A nanobody against an MmcQ/YjbR family DNA-binding protein

We began with a 117-residue nanobody that sat with all three CDR loops against the strands and loops of its target, an MmcQ/YjbR family DNA-binding protein from Phyllobacteriaceae.

The starting nanobody: QVQLQESGGGLVQPGGSLRLSCAASGFTIDGDTLRWYRQAPGEEREFVAFISWDGGTTNYADSVKGRFTISRDNGKNTLYLQMNSLKPEDTAVYFCVAVDILGRASWGQGTQVTVSS

The target: MMTEEDFRALALSMPQTVEDSHFDVADFRVGGHIFATFRTQDGRAVVKLSPEEQILFREQAEALFTPVPGSWGEKGWTMIALEKIEPDLLRQAMHLAWRSVAPRALL

Numbering runs sequentially along each chain, without an antibody scheme. In CDR3, Ile101 and Leu102 lay against target Trp72 and Trp77. In CDR2, Trp53 covered target Arg44, Pro69 and Met79. Nanobody Arg35, Tyr37, Val99 and Ala105 gathered around target Phe23, and Arg35 also formed a salt bridge with target Asp24. All structures and binding effects here came from computation rather than experiment.

The first step, Thr57→Arg + Leu102→Ile, was predicted to leave affinity about the same. In CDR2, where threonine had no steady partner, arginine hydrogen-bonded to the backbone of target Gln41 and Asp42. Isoleucine kept leucine's contacts with target Ile34, Trp72 and Trp77. Nanobody Arg35 lost its salt bridge, perhaps cancelling any gain, and we stayed with the starting design.

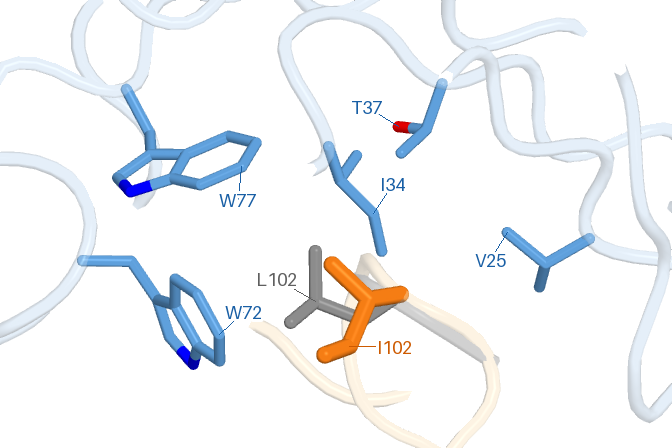
Leu102→Ile, with the old side chain gray, the new one orange, and target residues including Ile34, Trp72 and Trp77 blue. The close-ups each come from a single predicted structure, whose polar contacts are dashed; a bond that most other predictions lack is treated as absent in the text.

Next came Gly31→Ala in CDR1. Against the starting design, this variant bound tighter in the model. Glycine had only grazed the target, whereas alanine rested on target Pro69 and made a backbone hydrogen bond to target Arg44. The methyl group may have filled a small gap while steadying the loop. We carried it forward.

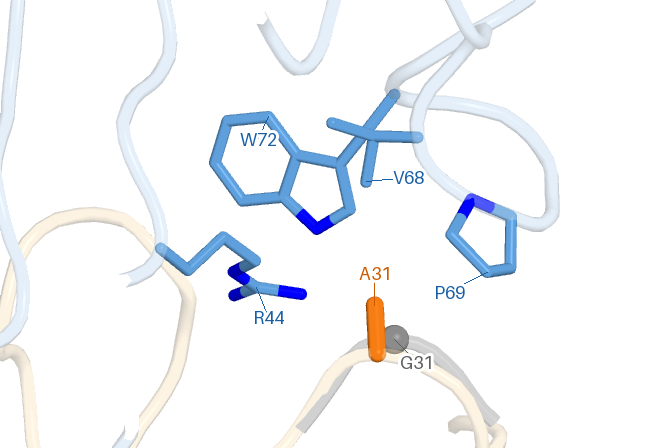
Gly31→Ala beside target Arg44, Val68, Pro69 and Trp72.

We introduced Phe50→Ser + Gly103→Lys, and what we got was a steep decline in predicted binding. Phenylalanine had leaned on target Gln41, and glycine had skimmed target His22, Phe23 and Val25. The variant could not be placed reliably. Lost packing or a crowded lysine could have been responsible, and neither mutation was kept.

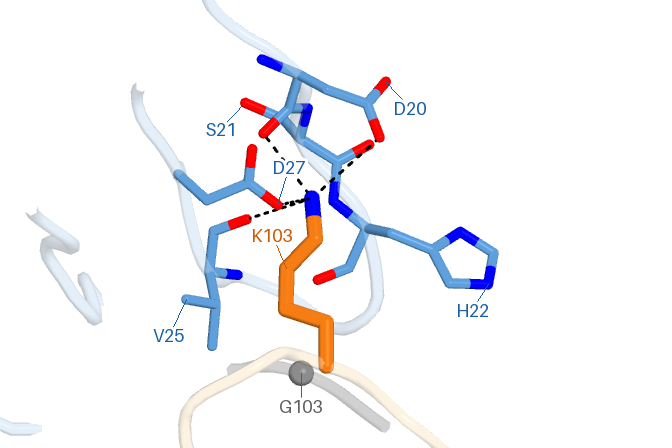
Gly103→Lys near target His22, Val25 and Asp27.

Incorporating Val99→His in CDR3 hardly altered computed affinity. Histidine touched target Phe23, as valine had. Hydrogen bonds appeared to target Arg39 and Gln41, but nanobody Ile101 lost its backbone bond to target Thr37, and Ala105 lost its packing. It looked like an even trade, and valine stayed.

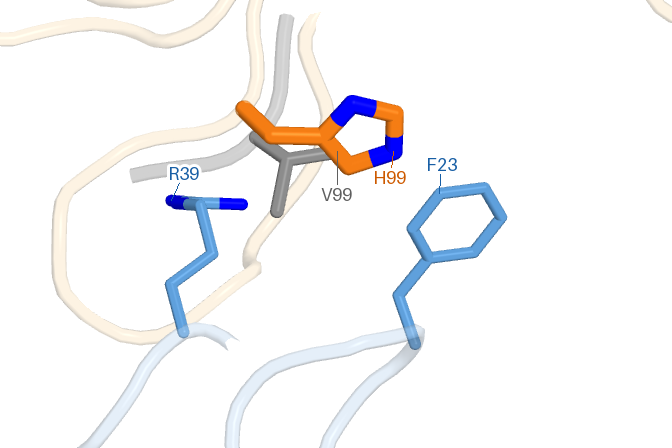
Val99→His with target Phe23 and Arg39.

Then Phe50→Asp in CDR2, versus the best design so far: the variant was predicted to bind far tighter. Aspartate kept the contact with target Gln41 and added a hydrogen bond, which suggested that a polar partner suited that amide better than a ring. Its charge may also have eased the repulsion between nanobody Arg35 and target Arg39, now close together. Asp50 joined Ala31 in the design.

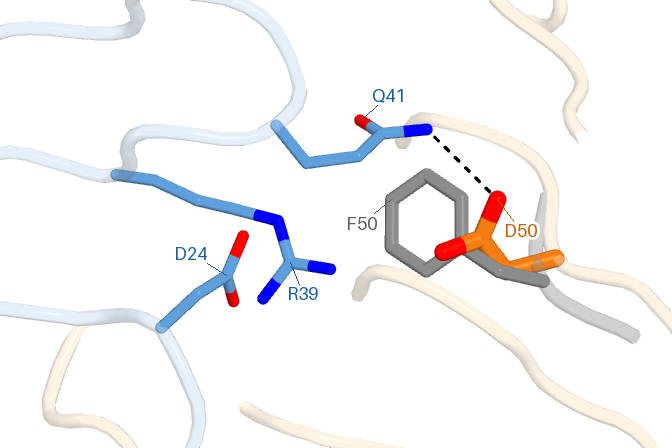
Phe50→Asp with target Asp24, Arg39 and Gln41.

With Asp100→Ile + Ile101→Asp, what we got was a severe drop in modelled binding. Asp100 had touched target Trp72, while Ile101 had nestled among target Val68, Trp72 and Trp77. No dependable structure emerged. Burying a charge in that hydrophobic patch would plausibly be costly, although the swap did not separate the two effects. We discarded it.

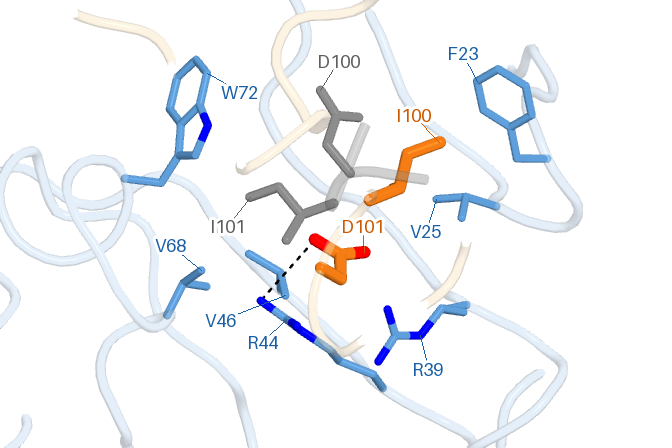
Asp100→Ile + Ile101→Asp amid target Phe23, Arg39, Val68 and Trp72.

Incorporating Ile101→Thr left expected affinity roughly unchanged. The smaller side chain held on to target Trp72 but gave up Val68 and Trp77, and the backbone bond to target Thr37 went too. New contacts elsewhere, with target Gln41 and Phe23, may have compensated. Isoleucine remained.

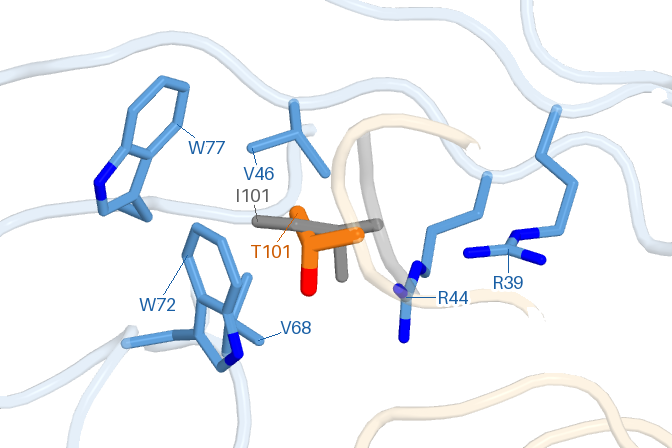
Ile101→Thr facing target Val68, Trp72 and Trp77.

Set against the best design so far, Ile101→Arg bound far more weakly in the prediction and was dropped. Isoleucine's hydrophobic contacts gave way to a complex too uncertain to interpret. Presumably a site that tolerated small, neutral threonine could not house a long, positive side chain, especially near target Arg44.

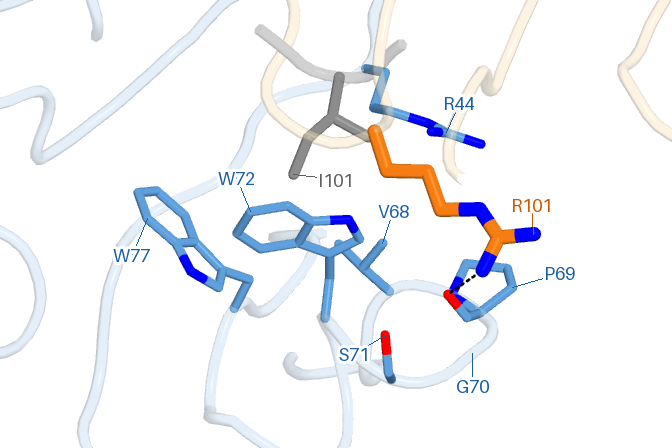
Ile101→Arg near target Arg44, Val68, Trp72 and Trp77.

We introduced Ala31→Glu + Val99→Leu and got a decline in computed binding. Glutamate kept alanine's contacts and added, among others, a salt bridge to target Arg44 and a hydrogen bond to target Trp72. Leucine stayed on target Phe23. Nanobody Asp100 did lose its packing against that tryptophan, but the contacts did not really explain the result. We kept neither mutation.

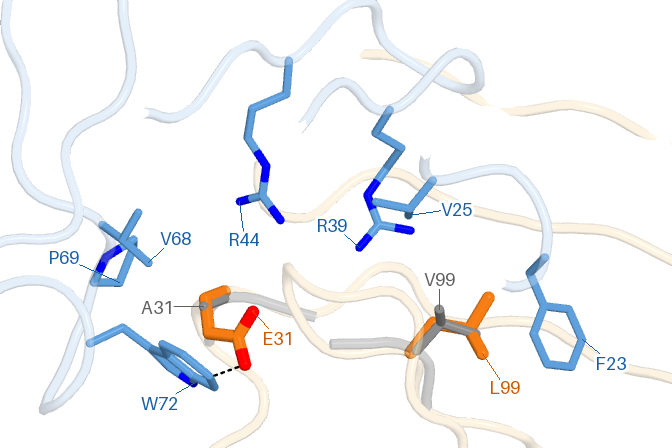
Ala31→Glu + Val99→Leu with target Phe23, Arg44, Pro69 and Trp72.

Incorporating Val99→Trp + Gly103→Ala sharply reduced predicted affinity. Both original residues had been next to target Phe23, and with both enlarged, no trustworthy binding arrangement was found. CDR3 may have lacked room for the bulk, though we could not blame either mutation alone. Both were set aside.

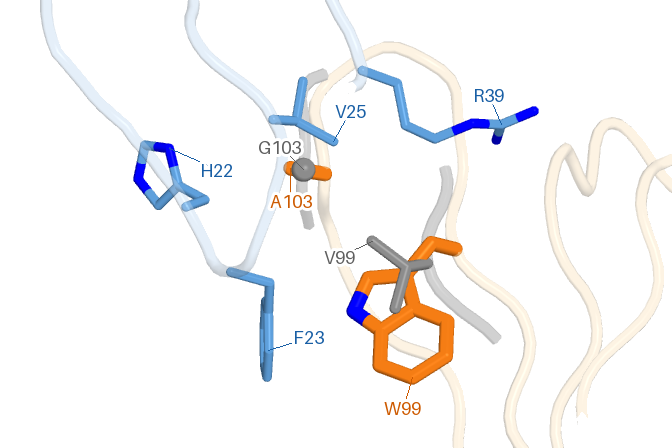
Val99→Trp + Gly103→Ala beside target His22, Phe23, Val25 and Arg39.

So, Leu102→Phe versus the best design so far: they bound about equally in the model. The ring retained target Ile34, Trp72 and Trp77 and also reached Thr37. Some contacts formed elsewhere, but nanobody Ile101 lost its backbone bond and Asp100 its packing. The larger hydrophobe apparently fitted at its neighbours' expense, and leucine stayed.

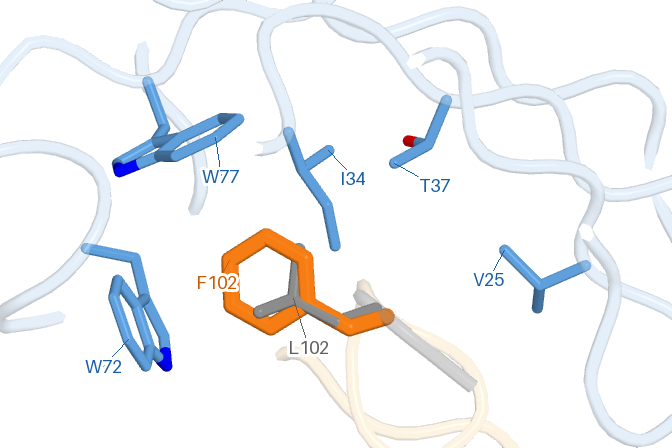
Leu102→Phe among target Ile34, Thr37, Trp72 and Trp77.

Introducing Thr33→Tyr + Asp100→Glu gave us a large fall in expected binding. Thr33, in CDR1, had touched and hydrogen-bonded to target Arg39, and Asp100 had rested against target Trp72. The longer replacements may have overfilled this area, but the variant's placement was too doubtful to tell. We left both behind.

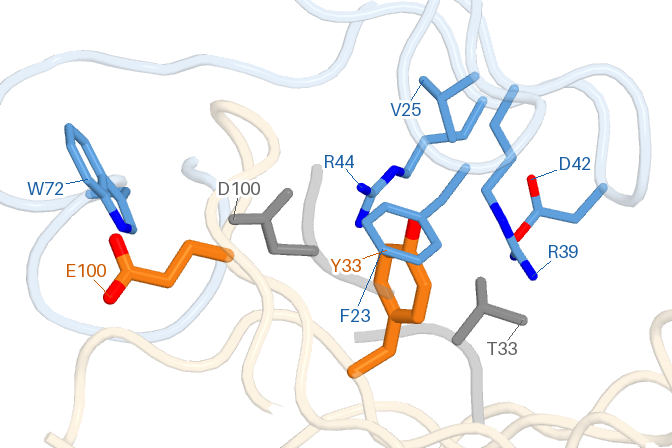
Thr33→Tyr + Asp100→Glu near target Arg39, Asp42, Arg44 and Trp72.

Incorporating Arg104→Gln made little difference to modelled affinity. Arginine had only brushed target Trp72, and glutamine found no lasting partner, so this CDR3 position seemed peripheral. The hydrogen bond to target Gln41 passed from nanobody Asp50 to Asn59. We retained arginine.

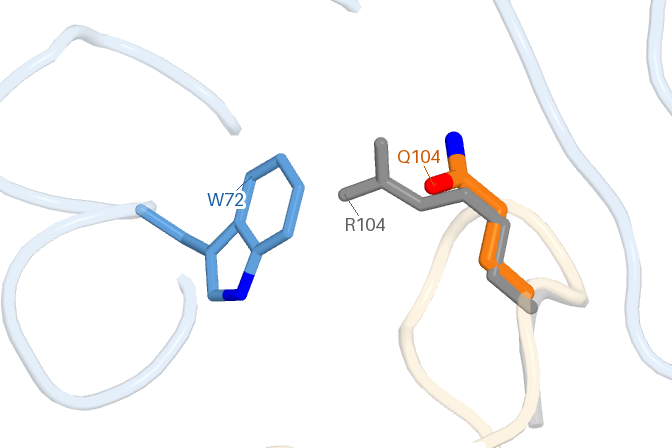
Arg104→Gln beside target Trp72.

Compared with the best design so far, Arg35→Asn was predicted to bind far more weakly. Arginine had lain on target Phe23 and paired with Asp24, and asparagine was apparently too short to reach either. CDR1 also rearranged, gaining bonds to target Ser71, Trp72 and Arg39 but losing its hold on Pro69 and Arg44. The mutation was rejected.

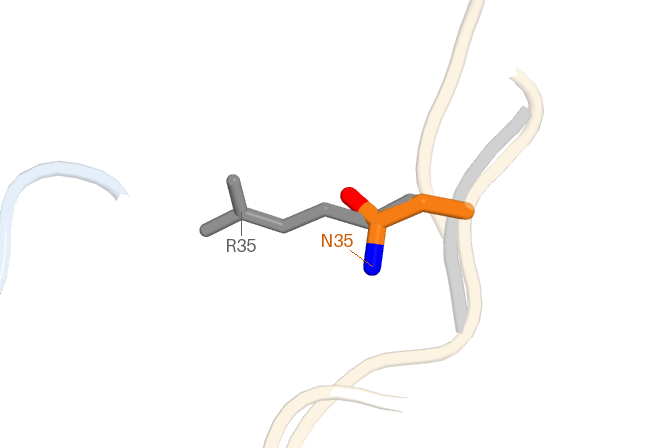
Arg35→Asn, with the old binder laid onto the new pose and no target residue near enough to draw.

We introduced Trp53→Leu + Val97→Ile, and computed binding declined heavily. Leucine held none of tryptophan's contacts with target Arg44, Pro69 and Met79. Valine had scarcely met target Phe23, and isoleucine made no stable contact. The nanobody shifted, and CDR1 again let go of target Pro69 and Arg44. Losing the broad ring seemed the likelier cause, though it was not tested alone. Neither mutation went forward.

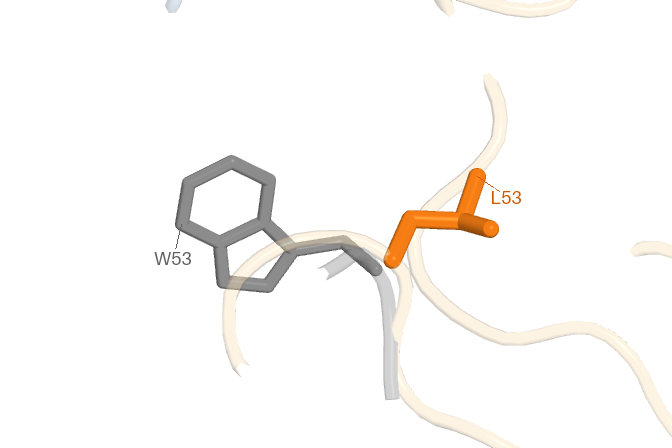
Trp53→Leu, with the old binder superimposed on the new pose and no target residue within drawing range.

Incorporating Arg35→Tyr + Trp53→Tyr boosted predicted affinity, and we kept both. Tyr35 still lay against target Phe23 and replaced the salt bridge to target Asp24 with a hydrogen bond, while removing a positive charge beside target Arg39. Tyr53 preserved the contacts with target Arg44, Pro69 and Met79. Elsewhere, nanobody Thr33 and Thr57 engaged target Gln41. Relief of repulsion may have helped, but the credit belonged to the pair.

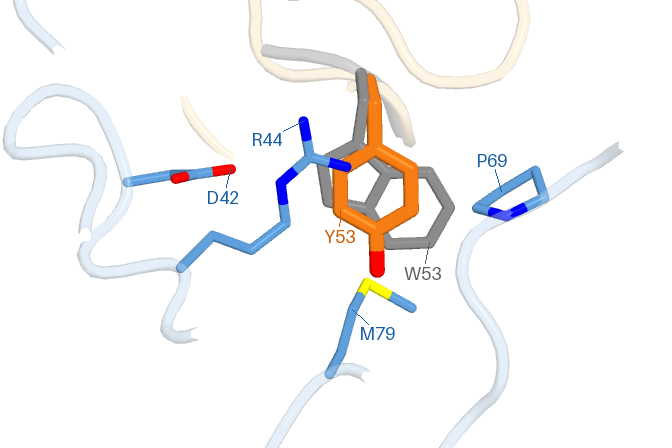
Trp53→Tyr with target Asp42, Arg44, Pro69 and Met79.

The best design overall therefore carried Gly31→Ala + Arg35→Tyr + Phe50→Asp + Trp53→Tyr. Its interface was modelled with confidence, and its predicted binding was far better than at the start.

Its sequence: QVQLQESGGGLVQPGGSLRLSCAASGFTIDADTLYWYRQAPGEEREFVADISYDGGTTNYADSVKGRFTISRDNGKNTLYLQMNSLKPEDTAVYFCVAVDILGRASWGQGTQVTVSS

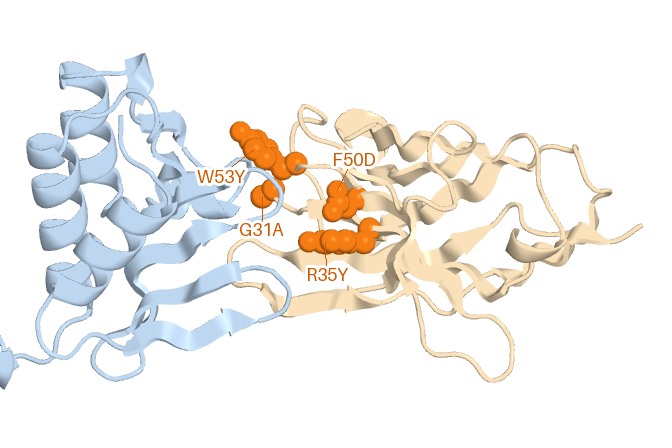
The whole final complex, with the target pale blue, the nanobody pale orange, and side chains that differ from the start as orange spheres.

So what did this target want from a binder? The predictions favored hydrophobic residues at nanobody positions 101 and 102, against target Trp72 and Trp77, with some latitude in shape and even threonine tolerated at 101. They favored an aromatic ring at 53, over target Pro69 and Met79, and a side chain at 35 long enough to cover target Phe23 and bond to Asp24. The gains traceable to single mutations came from a small alanine at 31 and, most strongly, from aspartate at 50, hydrogen-bonded to target Gln41.

The predictions argued against charge at nanobody position 101 and a short side chain at 35. Less certainly, because those mutations came in pairs, they discouraged glutamate at 31, leucine at 53, large aromatics at 33 or 99, and replacing Asp100 or Gly103. Extra contacts alone were no guarantee of better predicted binding.